The target is a DUF4364 domain-containing protein from Bacillota.

Target sequence: MEQNQLTLYKLMILYLIGKVDFPLSNSQVSEFIIEKGYTNYFNVQRAFHELEEEEMLRIKTIRNMSHYSLTEEGKEAIDMFEYQIPNSIKEDIDQFLDEKEYELRKETDLEADFFPAKRDEYTVHLSIKEKDSLLLELNLNVVSREQAVHICDHWNQMHSEIYSTLIQKLLFDDPQS

Starting binder sequence: GARAEIAAFTPEERDLAFRFTKAFLKLYPLPPNVDQLGTLEELLAHVDVEEVAANFRQYRKAKGIKLAAEQ

All structures and outcomes described here are computed, not measured, and come from evaluating the interface in predicted complexes.

## Variant 1: L27V and Y59E

Binder L27, on helix 2, lies against target K10, L11, M56 and F81 and hydrogen-bonds through its backbone to T7 and K10. Binder Y59, on helix 4, rests on target M80 and Y83. With L27V and Y59E, the variant ranks far worse than the starting design, which remains the template.

No reliable binding arrangement is predicted. Valine may be too short for the largely hydrophobic patch, while glutamate would bring a negative charge near target D79. Either replacement could be responsible.

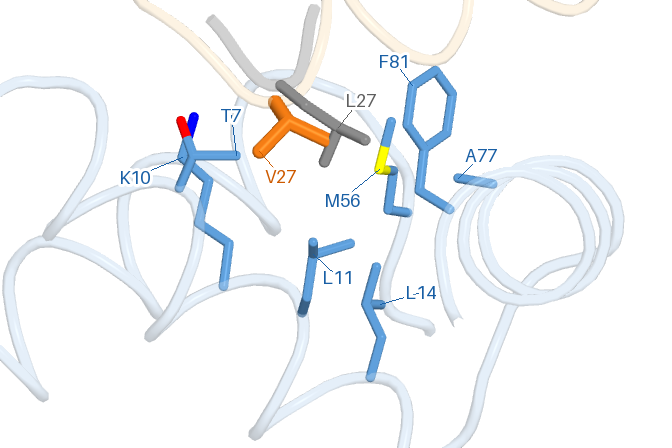
L27V is overlaid on the earlier design's pose near target K10, L11, M56 and F81, with the old side chain gray, the new one orange and target residues blue. The close-ups each come from a single predicted structure, whose polar contacts are dashed; only those that persist from model to model count as bonds in the text.

## Variant 2: P29L and Y59K

P29L alters a binder loop residue that only grazes target Q3, K10 and E50, and Y59K removes the ring lying on target M80 and Y83. Predicted binding is essentially unchanged, and the template is kept.

Binder L29 finds no consistent partner. Binder K59 still touches target M80 and Y83, and adds a salt bridge to D79 and a hydrogen bond to its backbone. Lysine's long aliphatic stem and charged tip plausibly compensate for the missing ring.

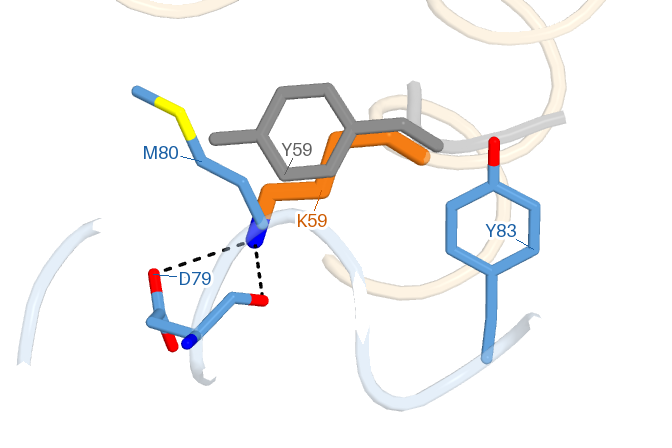
Y59K is shown with target D79, M80 and Y83.

## Variant 3: F24V and K63H

Binder F24 contacts target F81, and binder K63 forms a salt bridge with target D79. Together, F24V and K63H are predicted to weaken binding, and neither is retained.

The variant cannot be placed on the target with confidence. Valine probably reaches F81 less well, and histidine, shorter than lysine and mostly neutral, should be a poorer partner for D79.

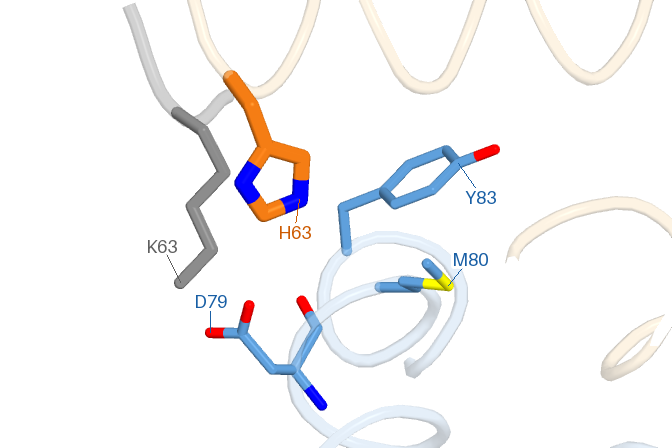
K63H is shown with target D79, M80 and Y83.

## Variant 4: L27K and Y59K

L27K replaces the leucine set against target L11, M56 and F81, while Y59K again replaces the tyrosine on target M80 and Y83. The pair greatly underperforms the template in silico and is dropped.

The prediction yields no dependable complex. Because Y59K is tolerated in variant 2, L27K is the likelier cause, presumably because it puts a charge among hydrophobic side chains and beside the positive target K10.

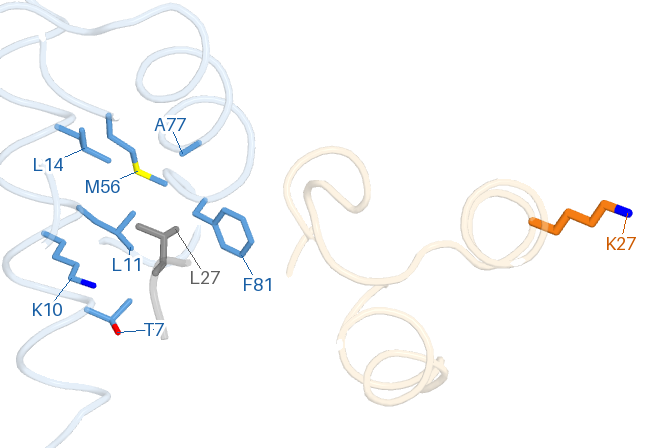
L27K is overlaid on the earlier design's pose near target K10, L11, M56 and F81.

## Variant 5: N55E

Binder N55, on helix 4, hydrogen-bonds to target Y83 and Q84, and its backbone also bonds to Y83. N55E is expected to enhance affinity, and this variant becomes the template.

Binder E55 makes the same bonds, so the contacts alone do not explain the gain. A charged carboxylate may accept hydrogen bonds more strongly than the amide, or the longer side chain may reach with better geometry.

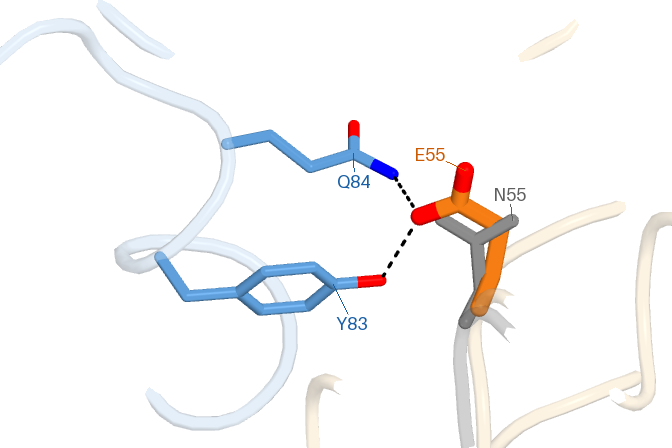
N55E is shown with target Y83 and Q84.

## Variant 6: A23L, F24Y and Y59F

In the template, binder A23 and F24 both touch target F81, and binder Y59 covers target M80 and Y83. The combination of A23L, F24Y and Y59F ranks better, and all three are carried forward.

Binder L23 extends to target E73, E76 and A77, whereas binder Y24 and F59 keep their predecessors' partners. Leucine filling space left by alanine is a plausible explanation, although its effect is not separated from the hydroxyl added at position 24 or removed at 59.

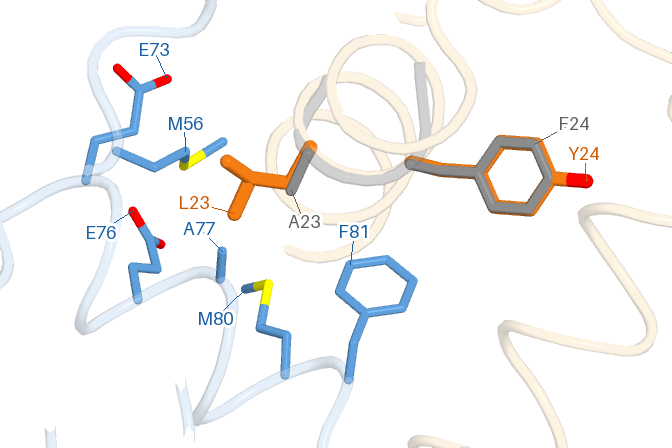
A23L and F24Y are shown with target E73, E76, A77 and F81.

## Variant 7: L23R, Y28H and A62I

Binder L23 lies along target E73, E76 and A77. Binder Y28, on helix 2, touches target N4 and T7 and hydrogen-bonds to Q84, while binder A62, on helix 4, scarcely reaches target Y83. Introducing L23R, Y28H and A62I is expected to reduce affinity, so the template stands.

Binder R23 forms salt bridges with target E73 and E76, and binder I62 meets target Y83. However, binder R19 loses its bridge to target E76, and binder H28 keeps only target T7. The new bridges may partly displace an existing one, and histidine may be too short to reach target Q84.

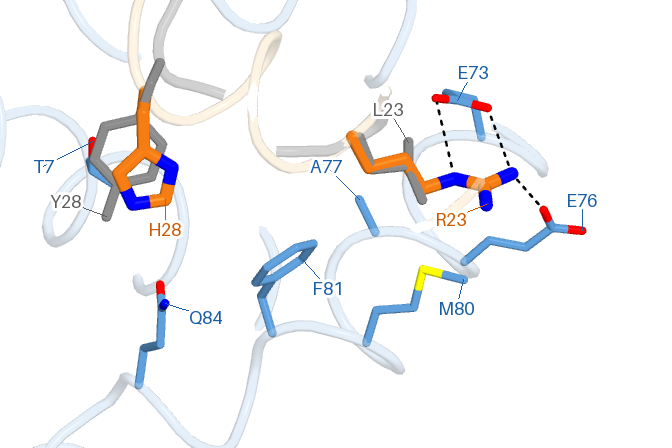
L23R and Y28H are shown with target T7, E73, E76 and Q84.

## Variant 8: F20L, L27N and A62E

Binder F20, on helix 2, sits against target M80, F81 and Y83. F20L is combined with L27N, at the contact with target L11, M56 and F81, and A62E, at the fringe of target Y83. This set is predicted to weaken binding sharply and is discarded.

No trustworthy placement emerges. Polar asparagine seems ill suited to the hydrophobic patch, but losing the ring at position 20 or adding a charge at 62 could also contribute.

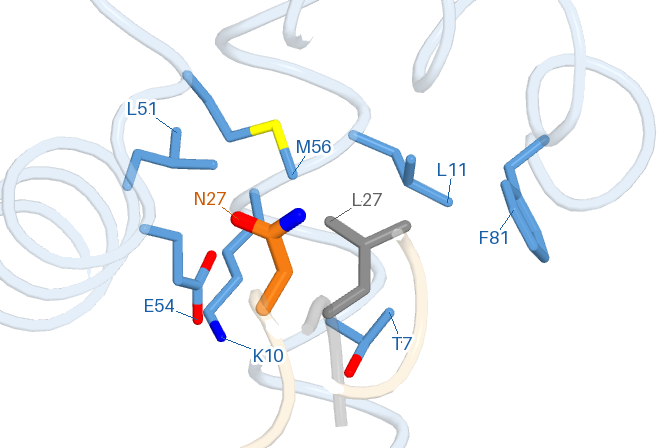
L27N is overlaid on the earlier design's pose near target K10, L11, M56 and F81.

## Variant 9: A62S

A62S adds a hydroxyl to a binder residue in marginal contact with target Y83. The variant ranks about level with the template and is not adopted.

Serine remains just as peripheral, although binder K63 gains a hydrogen bond to the backbone of target D79. A small side chain at position 62 appears to contribute little.

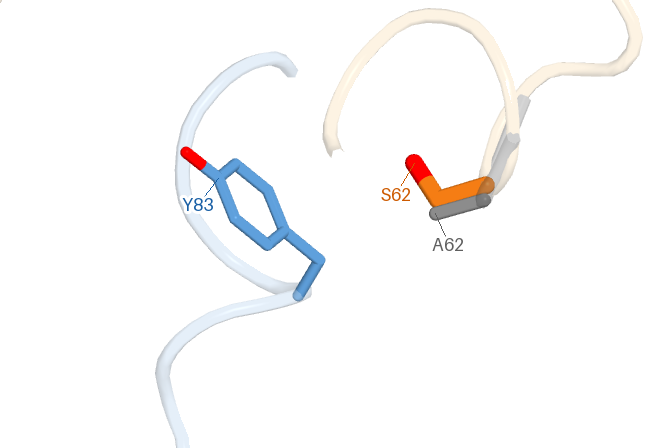
A62S is shown with target Y83.

## Variant 10: K26A

Binder K26, on helix 2, touches target M56 and forms a salt bridge with E73. K26A leaves expected affinity much the same, and the template keeps its lysine.

Binder A26 only brushes target K10, E54 and M56. The bridge disappears, but so does a close approach of like charges between binder D35 and target E73, and binder P29 settles against target Q3 and L6. These changes may cancel, or the bridge may be worth little.

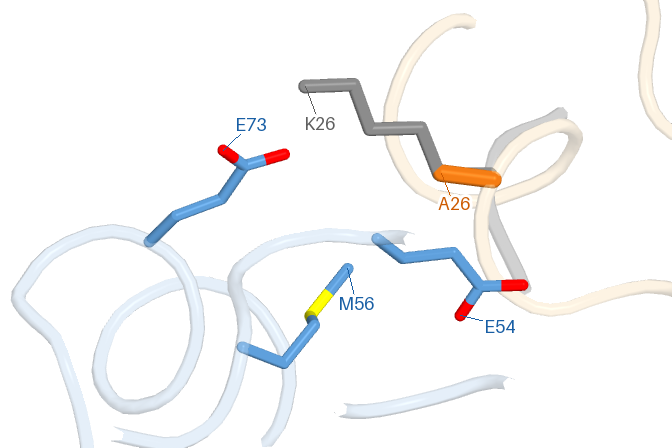
K26A is shown with target E54, M56 and E73.

## Variant 11: F20W, K26N and Y28H

F20W enlarges the ring on target M80, F81 and Y83, K26N removes the lysine paired with target E73, and Y28H replaces the tyrosine bonded to target Q84. In silico, the variant underperforms by a wide margin and is set aside.

Binder W20 retains target M80 and F81, binder N26 touches target E54, and binder H28 touches only target T7. On helix 4, E55 loses its side-chain hydrogen bonds to target Y83 and Q84, and binder Q58 leaves Y83. Tryptophan's bulk may push that helix away, compounding any cost of Y28H.

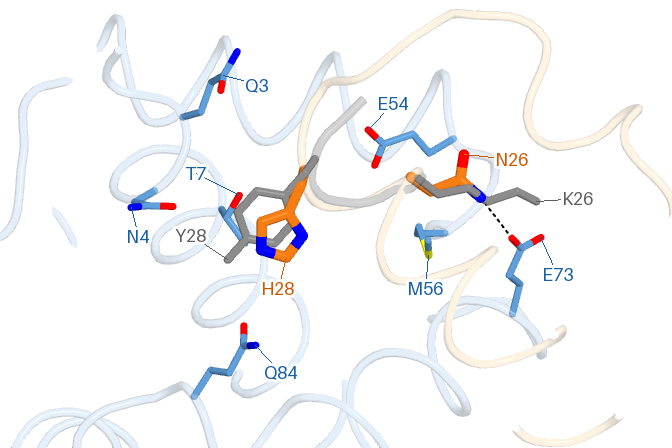
K26N and Y28H are shown with target T7, E54, E73 and Q84.

## Variant 12: F20M, L23H and F59E

Binder F20 and F59 both contact target M80 and Y83, with F20 also reaching F81, and binder L23 adjoins target E73, E76 and A77. With F20M, L23H and F59E, expected affinity falls steeply, and the template is unchanged.

The modelled complex is too uncertain to assign contacts. Removing both rings around target M80 probably erodes hydrophobic packing, and glutamate may be repelled by target D79, as suggested for variant 1.

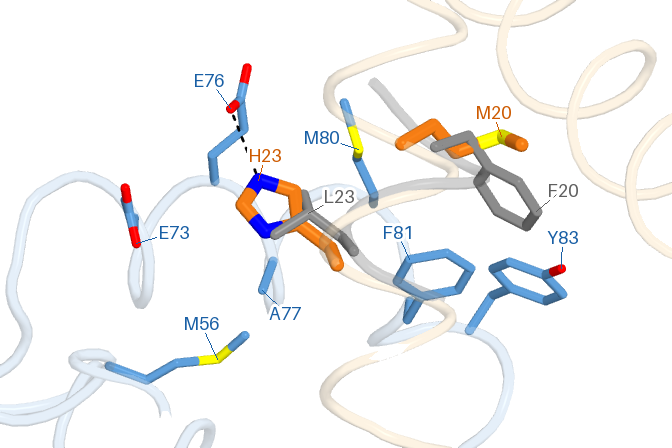
L23H and F20M are shown with target E73, E76, M80 and F81.

## Variant 13: P29G and Q58K

Binder P29 makes only glancing contact with target Q3, K10, E50 and E54, and binder Q58 leans on target Y83. P29G with Q58K is predicted to strengthen binding greatly, giving a new template.

The contacts offer little explanation: binder G29 stays peripheral, binder K58 still meets target Y83, and binder Y28 loses target N4. Glycine may let the loop after helix 2 adopt a shape unfavorable for proline or leucine, and lysine may complement the generally acidic target. Neither replacement is tested alone.

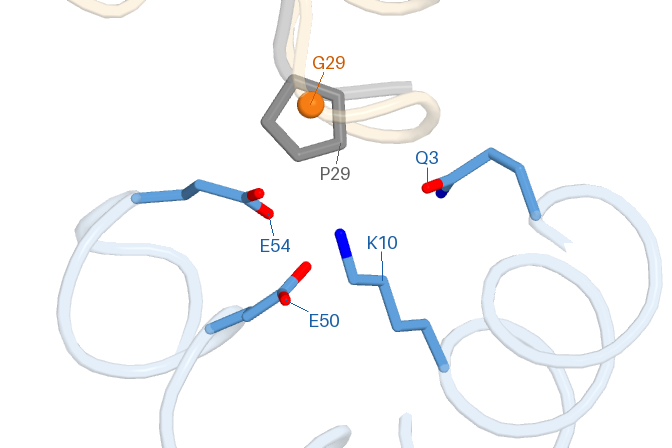
P29G is shown with target Q3, K10, E50 and E54.

## Variant 14: Y28T and F59L

Binder Y28 now touches target Q3 and T7 and hydrogen-bonds to Q84, while binder F59 lies on target M80 and Y83. Y28T with F59L ranks far worse and is not retained.

Binder T28 makes only a backbone hydrogen bond to target Q3, binder L59 has no stable contact, and binder L27 loses target L11. Both new side chains seem too short to span the gaps that the rings fill.

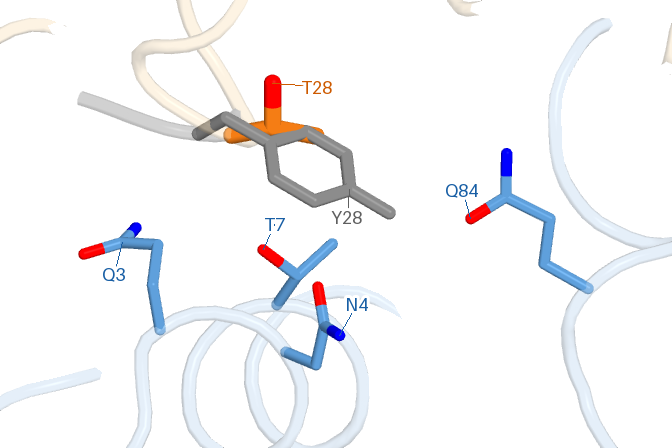
Y28T is shown with target Q3, N4, T7 and Q84.

## Variant 15: F20L

F20L alone replaces the binder ring that rests on target M80 and F81. It is expected to reduce affinity severely, so phenylalanine stays.

Leucine touches the same target residues, but other contacts are lost: binder L23 with target F81, binder L27 with target L11, and the hydrogen bond from binder Y28 to target Q84. The phenyl ring therefore appears to help seat helix 2 as a whole.

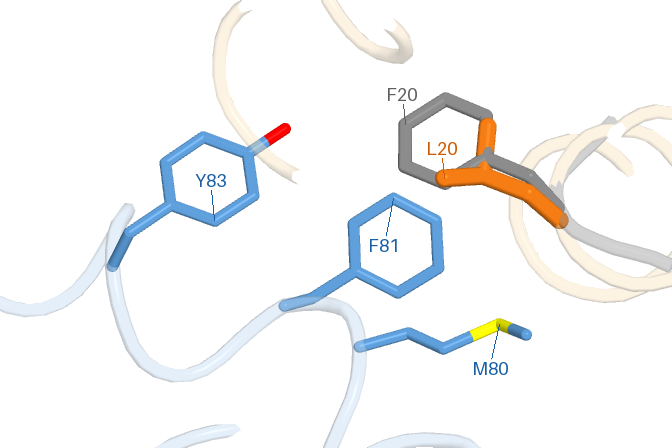
F20L is shown with target M80, F81 and Y83.

## Final design and target preferences

The best design is variant 13, which carries A23L, F24Y, P29G, N55E, Q58K and Y59F. It ranks far better than the start, and its interface is predicted with confidence.

Final binder sequence: GARAEIAAFTPEERDLAFRFTKLYLKLYGLPPNVDQLGTLEELLAHVDVEEVAAEFRKFRKAKGIKLAAEQ

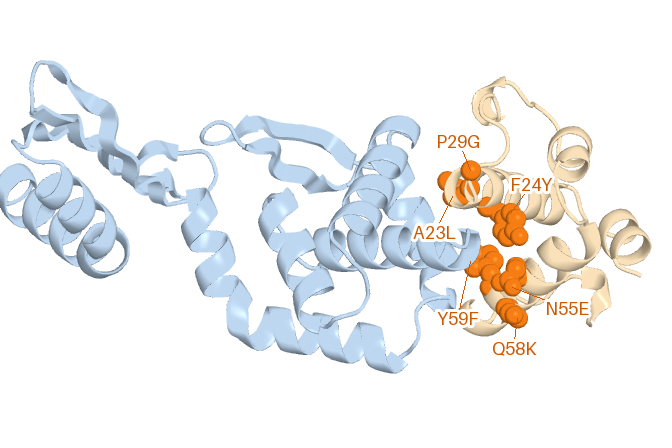
The final complex is shown with the target pale blue, the binder pale orange and side chains that differ from the start as orange spheres.

The predictions favor a hydrophobic face on binder helix 2, centered on target M80 and F81. Phenylalanine at binder position 20 has the most direct support. Leucine is favored at 27, against target L11, M56 and F81, though its replacements all come with other changes. Binder L23 and an aromatic ring at 24 extend this face, and tyrosine at 28 spans target T7 and Q84.

On binder helix 4, the predictions favor glutamate at 55 for hydrogen bonds to target Y83 and Q84, and an aromatic ring at 59 on target M80 and Y83, where lysine also seems tolerated. Binder R19 and K63 pair with the acidic target E76 and D79. Binder G29 and K58 are favored as a pair, while K26A and A62S make little difference.

The predictions argue against leucine at binder position 20. On the evidence of combined replacements, they also disfavor tryptophan or methionine there, short or polar residues at 27, smaller side chains at 28, and glutamate or leucine at 59. Extra salt bridges do not guarantee a better ranking when existing contacts are lost.